Reshaping a nanobody against a flavin reductase

The target is a flavin reductase, or possibly one domain of it, from the bacterial family Micromonosporaceae. The site combines a proline-rich loop with a pair of helices and the turn between them.

Target sequence: MSGSRSHIPSRPLWYCHSCPGVPWPCPPARASLLAEYADDRTALAVYLGSNLYEALADLHRLRPNPGPDAAAVFARFLAWAVPPRAPYWPEGEPSRNQRP

Starting nanobody: QVQLQESGGGLVQPGGSLTLSCAASGYTFSDYDNGWFRQAPGKENEGVAAINNIDGRTTYADSVKGRFTISRDNAKDTVYLRMNSLKPEDTAIYYCASWDIFYVDSPDGAYWGQGTQVTVSS

Predicted complex (target, then binder):
């Protein structure tokens, strides 16, 4: 374990502690989390969701106008860790990309 | 249209110094964080230094702490990387990046420059 480097968030901006300029979760953190939760992806989603909530609160406190873009922060924190099962949006929102 | 243009790279001897500049246009520069990233042959892109637009805090990779300094000039829409005590392992293409942390959706979600080569060799 040479120079164990923790890829944990640095609050309140939630950059990776070890990767200058890289938003958490950084690529090494993503890889580590997928490996750690390989047998329990629901637990991973719960963990990332709680961090997402804290990050939105921190970011909103820092800059309420314009506040953080919730869809962007969701994509950053959680979307990469859950497989897509349904369309990202319900049928009530028409897509610009119509059926071919 | 957003442009980031790096300059100041080149060939330098070990122990030498260089200052990189990154001129930005096409967006409200002062609303964004800035950083310098580098990619050496055969290695992954790594963050070198970053500066936050809200409070001006800076962060550095351990390998460059004490040798490199990031700064920005909002009047000139320019971010700088002053590199001192250069070593052969600093040889890389250096990229300027600009992003809004309140809007980033991925770890590489940024505007990127084209890069400038820094070569440290005898």

Numbering runs sequentially along each chain, with no antibody scheme. Nothing here is measured in a lab: structures and outcomes alike are computed. Every substitution is in the nanobody, and each variant is built on and compared with the best so far, the working design.

What happens with Thr59 to Ile, Trp99 to Phe and Phe102 to Asp together? Thr59, in CDR2, grazes target Pro20 and Gly21. In CDR3, Trp99 hydrogen bonds to target Tyr15 and rests against it and Gly21, while Phe102 packs against target Leu59, Leu62, Arg63 and Pro68 and pairs its backbone with Asp69. Predicted binding is far worse, and no reliable complex forms. Losing tryptophan's hydrogen bond or placing a charge among leucines could each be responsible.

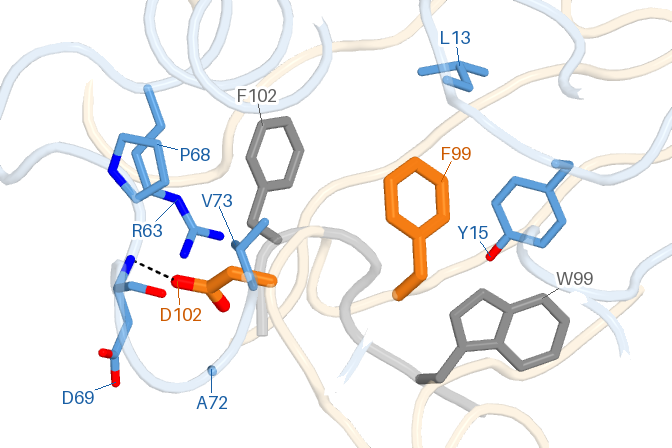
Phe102 to Asp and Trp99 to Phe near target Tyr15, Arg63 and Pro68, with old side chains gray, new ones orange and target residues blue. The close-ups each come from a single predicted structure, whose polar contacts are dashed; the text goes by what most predictions agree on, which may be fewer bonds.

Does Phe102 to Leu alone improve the fit to that patch of target leucines? No, predicted binding falls sharply, again without a trustworthy pose. Leucine is hydrophobic too, so the patch probably needs the size or flat face of a ring.

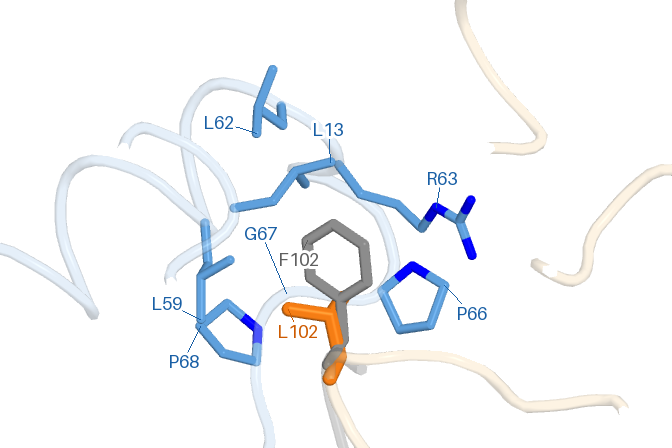
Phe102 to Leu beside target Leu59, Leu62, Arg63 and Pro68.

Is binding better after Asn52 to Leu, or not? This CDR2 asparagine lies against target Leu13. The prediction is better, and the variant becomes the working design. Leu52 packs on target Tyr15 instead, whose ring plausibly suits a hydrocarbon neighbor more than an amide.

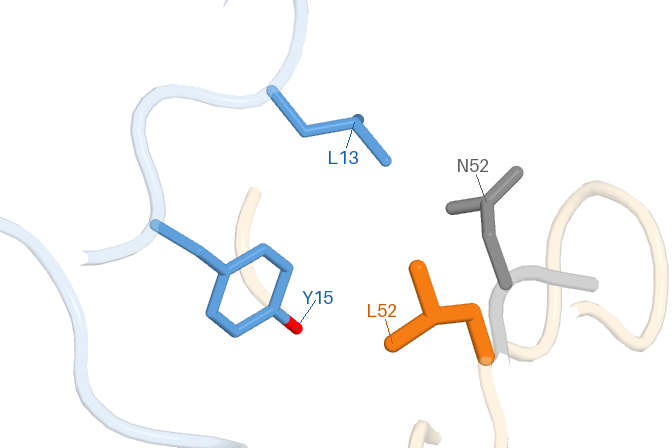
Asn52 to Leu with target Leu13 and Tyr15.

How does the complex respond to Phe102 to Gln? The ring now touches target Leu13 as well as its earlier partners. Modelled binding is much weaker. Glutamine hydrogen bonds to target Arg63 and the Leu59 backbone, but no longer packs on Leu13 or Leu62. The nanobody shifts, and its Pro107 leaves target Pro27 and Arg30. The new polar bonds apparently cannot pay for the lost ring.

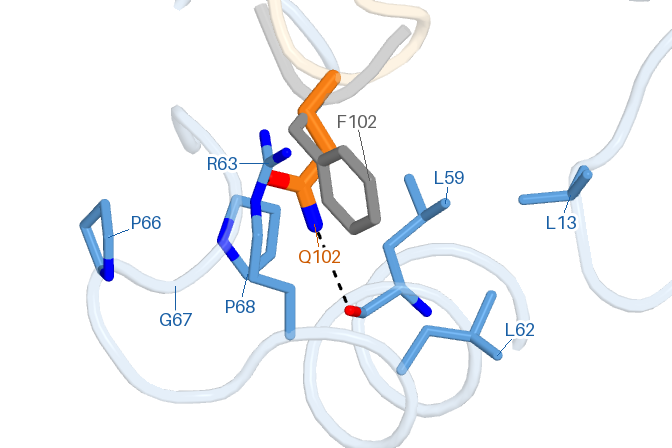
Phe102 to Gln among target Leu13, Leu59, Leu62 and Arg63.

Does Phe102 to Gln improve the interface when joined by Tyr103 to Arg and Ser106 to Leu? Along CDR3 from the ring's patch, Tyr103 rests on target Asp69, and Ser106 brushes target Pro23, Arg30 and Arg76. No, predicted binding is far worse. Leu106 gains packing on Pro23, but Arg103 makes only glancing contact, and the shifted pose pulls the nanobody's Val104 and Asp105 from their partners. Gln102 was damaging alone, so this says little about the other two.

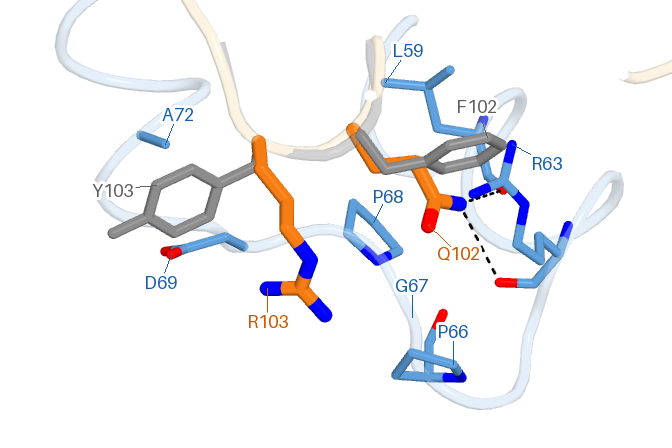
Phe102 to Gln and Tyr103 to Arg near target Leu59, Arg63 and Asp69.

Is binding stronger after Phe102 to Asn, Asp105 to Tyr and Pro107 to Leu? Phe102 covers the leucine patch, Asp105 touches target Ala72 and makes a backbone hydrogen bond with Arg76, and Pro107 meets target Pro27 and Arg30. It is predicted to be far weaker, with no dependable pose. The missing ring is a likely cause, though the three effects cannot be separated.

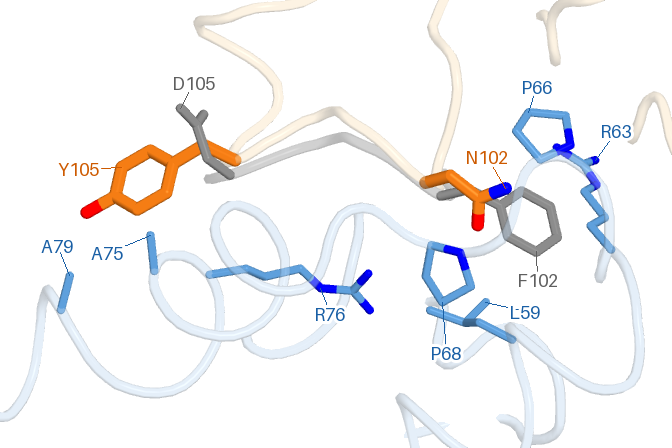
Phe102 to Asn and Asp105 to Tyr near target Leu59, Arg63, Ala75 and Arg76.

What comes of Asp33 to Glu, at a CDR1 residue that hydrogen bonds to target Tyr15? Predicted binding worsens. Glutamate keeps the charge but hardly reaches the tyrosine, suggesting that the bond depends on the shorter side chain's geometry.

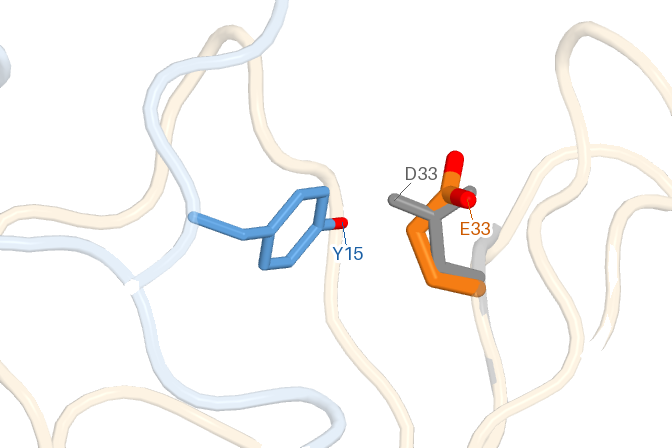
Asp33 to Glu beside target Tyr15.

Do Arg57 to Ile, Asp108 to Asn and Gly109 to Phe improve complementarity? Arg57, in CDR2, skims target Leu13. In CDR3, Asp108 skims target Asn97, Gln98 and Arg99, and Gly109 has no consistent partner. No, computed binding drops steeply. Phe109 packs on target Pro23, while the other two make no lasting contact. The contacts do not explain so large a loss, although the loop may need glycine's flexibility.

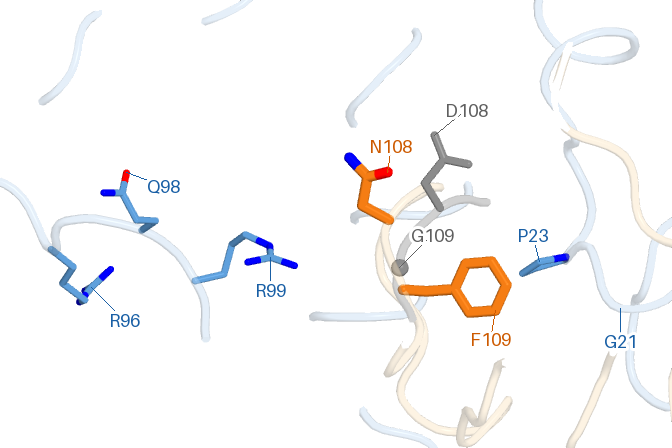
Gly109 to Phe and Asp108 to Asn near target Pro23, Gln98 and Arg99.

Is binding better with Pro107 to Leu alone, replacing the proline that sits on target Pro27 and Arg30? Yes, the prediction improves, and this becomes the working design. In a shifted pose, Leu107 packs on target Val22, Pro23, Tyr88 and Trp89 and forms a backbone hydrogen bond with Tyr88. Leucine offers a longer hydrophobic reach and a backbone NH that proline lacks. These seem to outweigh the loss of the nanobody's Val104 packing and Asp105 backbone bond.

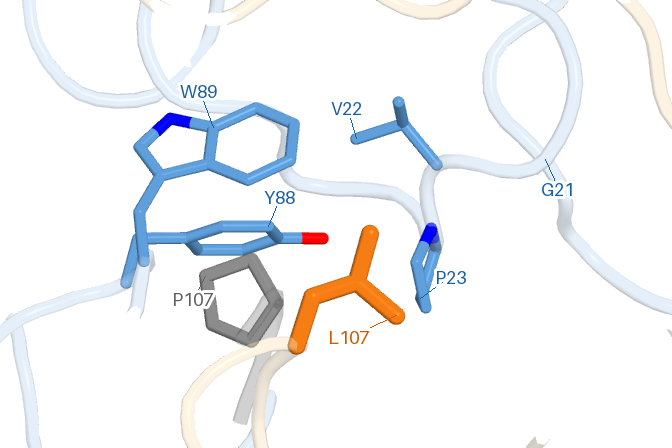
Pro107 to Leu with target Val22, Pro23, Tyr88 and Trp89, the old nanobody laid onto the new pose.

What is the effect of Asp100 to Ser, where the CDR3 aspartate forms a salt bridge with target Arg63? Predicted binding is far worse. Serine finds no steady partner, the pose moves, and the nanobody's Phe102 loses target Leu13. A small, neutral side chain may be unable to hold the loop beside the arginine.

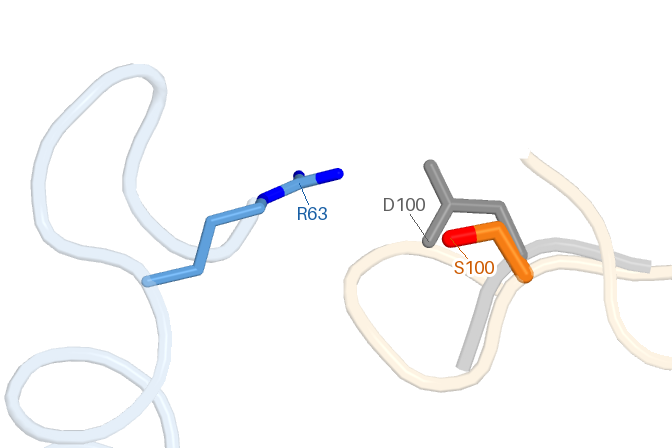
Asp100 to Ser beside target Arg63.

Do Arg57 to Lys, Asp100 to Asn and Asp105 to Glu make a better interface? Arg57 now has no stable contact, Asp100 holds the salt bridge, and Asp105 lies against target Ala72, Ala75 and Arg76. No, predicted binding is about the same, and the working design stays. The pose shifts, Lys57 remains free, Glu105 keeps only Ala75, and Asn100 just brushes Arg63. The salt bridge is therefore dispensable in this combination, perhaps because asparagine preserves aspartate's shape or another substitution compensates.

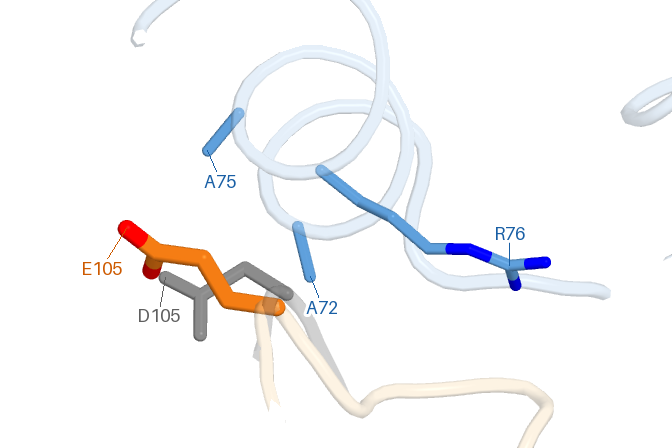
Asp105 to Glu with target Ala72, Ala75 and Arg76.

Is binding better or not after Val104 to Asp, at a position lightly touching target Pro23, Ala72 and Arg76? It is predicted to be worse. Aspartate only grazes Arg76, with no salt bridge, so it may pay for shedding water and get little back.

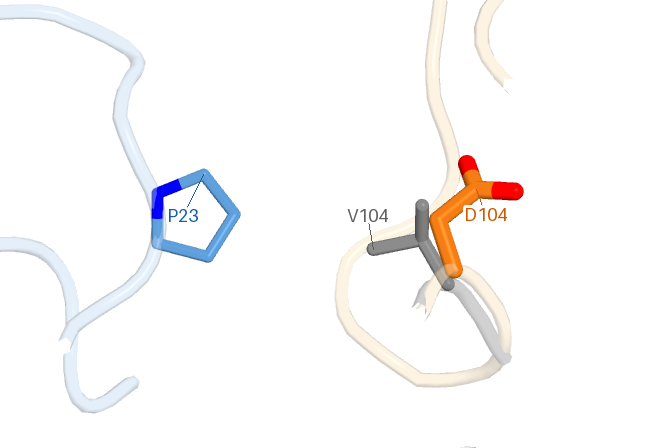
Val104 to Asp near target Pro23.

How does Thr59 to Tyr fare, given the threonine's faint contact with target Pro20 and Gly21? Modelled binding is much worse. The nanobody moves, and the tyrosine merely brushes Pro20. The contacts give no clear cause, though the ring may be too bulky here.

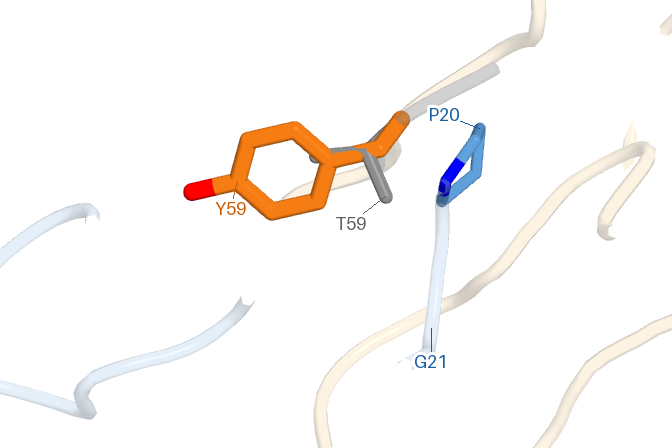
Thr59 to Tyr beside target Pro20 and Gly21.

Does Phe102 to Tyr improve the match with target Leu13, Leu59, Leu62, Arg63 and Pro68? No, predicted binding worsens, though less drastically than with the other replacements here. Tyrosine hydrogen bonds to the target backbone at Leu59 and Arg63 but loses packing on Leu13 and Leu62. Accommodating the hydroxyl probably draws the ring off its best seat.

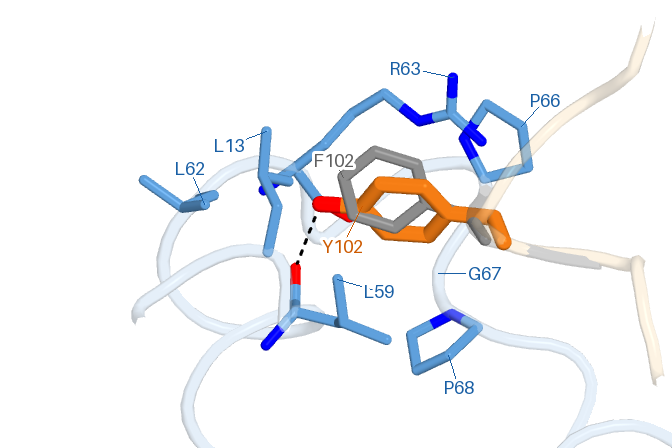
Phe102 to Tyr among target Leu13, Leu59, Leu62 and Arg63.

Is binding stronger after Leu107 to Met, where leucine contacts target Val22, Pro23, Tyr88 and Trp89? The prediction is essentially unchanged, so leucine stays. Methionine gives up Val22 but keeps the rest, including the backbone bond, suggesting that either hydrophobic chain can serve.

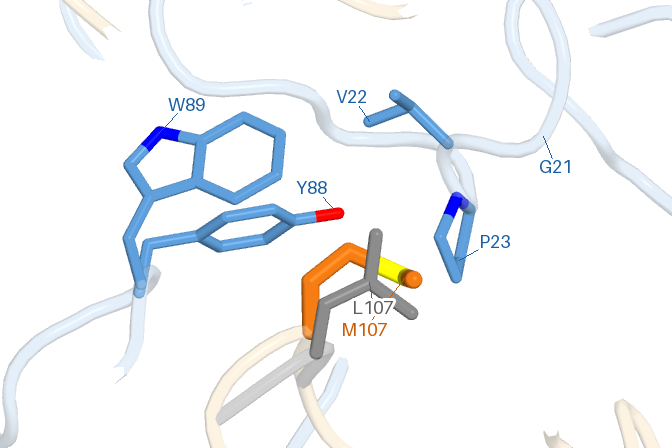
Leu107 to Met with target Val22, Pro23, Tyr88 and Trp89.

What follows from Asp105 to Leu, at the residue lying along target Ala72, Ala75 and Arg76? Predicted binding is far worse. Leucine keeps both alanines but loses Arg76. A bulky nonpolar group may sit poorly on this helix beside the arginine, though the contact change is small for such a drop.

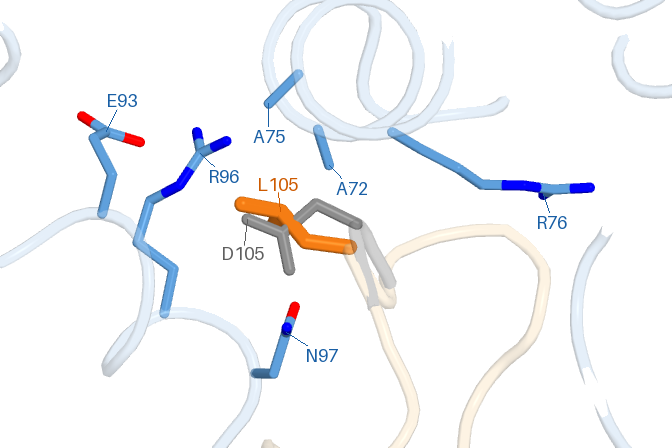
Asp105 to Leu near target Ala72, Ala75 and Arg76.

Do Ile101 to Arg, Tyr103 to Pro and Tyr111 to Phe improve the fit? Among these CDR3 residues, Ile101 packs on target Tyr15 and Pro23, Tyr103 on Asp69, and Tyr111 on Gln98. No, computed binding falls heavily, leaving no credible pose. Arginine puts a charge into a hydrophobic contact and proline could distort the loop, but neither is tested alone.

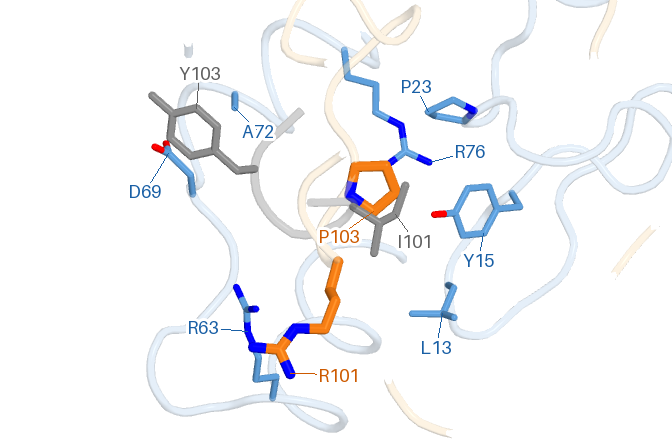
Tyr103 to Pro and Ile101 to Arg near target Tyr15, Pro23 and Asp69, the variant laid onto the earlier design's pose.

Is binding better after Tyr103 to Arg, Val104 to Leu and Asp105 to Ala? Tyr103 rests on target Asp69, Val104 grazes Pro23, Ala72 and Arg76, and Asp105 lies along Ala72, Ala75 and Arg76. Yes, predicted binding improves, and all three are kept. Arg103 packs on Asp69, a sensible charge match although no salt bridge appears. Leu104 reaches Pro23, and Ala105 retains only Ala72. Since alanine also gives up Arg76, that lost contact alone probably does not explain the Leu105 result. The gain belongs to the set.

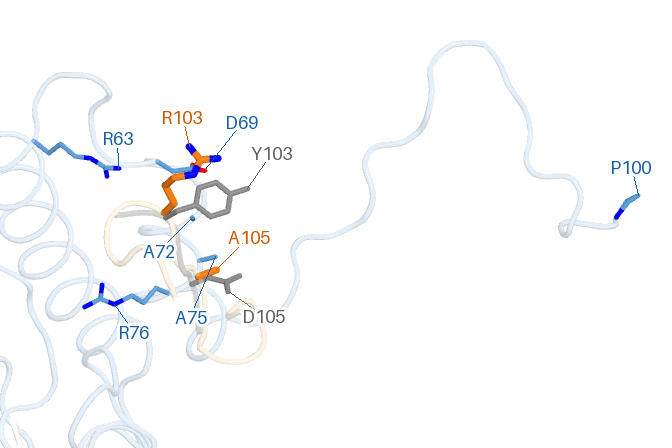
Asp105 to Ala and Tyr103 to Arg near target Asp69, Ala72 and Arg76.

That variant is the best overall, with a confidently modelled interface and far better predicted binding than the start. It carries Asn52 to Leu, Tyr103 to Arg, Val104 to Leu, Asp105 to Ala and Pro107 to Leu.

Final nanobody: QVQLQESGGGLVQPGGSLTLSCAASGYTFSDYDNGWFRQAPGKENEGVAAILNIDGRTTYADSVKGRFTISRDNAKDTVYLRMNSLKPEDTAIYYCASWDIFRLASLDGAYWGQGTQVTVSS

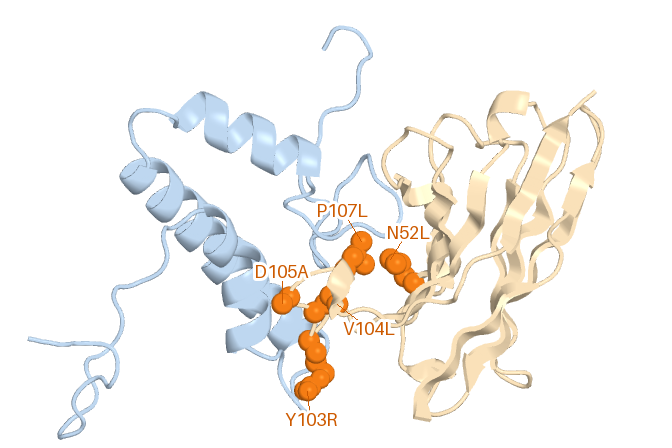
The whole final complex, with the target pale blue, the nanobody pale orange and side chains that differ from the start as orange spheres.

The predictions favor a nanobody anchored by Phe102, its plain aromatic ring against target Leu13, Leu59, Leu62 and Arg63 and its backbone paired with Asp69. Around target Tyr15, they favor hydrogen bonds from Asp33 and Trp99 and hydrophobic packing from Leu52 and Ile101, although Trp99 and Ile101 are never changed alone. Aspartate at nanobody position 100 pairs with target Arg63, with asparagine tolerated in one combination.

Beside target Pro23, the predictions prefer leucine or methionine at nanobody position 107. Leucine's contacts with target Tyr88 and Trp89 do not persist in the final model, while those with Val22 and Pro23 do. Arg103, Leu104 and Ala105 are favored as a group.

The predictions argue against replacing the nanobody's Phe102, lengthening Asp33, or using serine at 100, aspartate at 104, leucine at 105 or tyrosine at 59. Above all, they disfavor trading the anchor's hydrophobic packing for extra hydrogen bonds.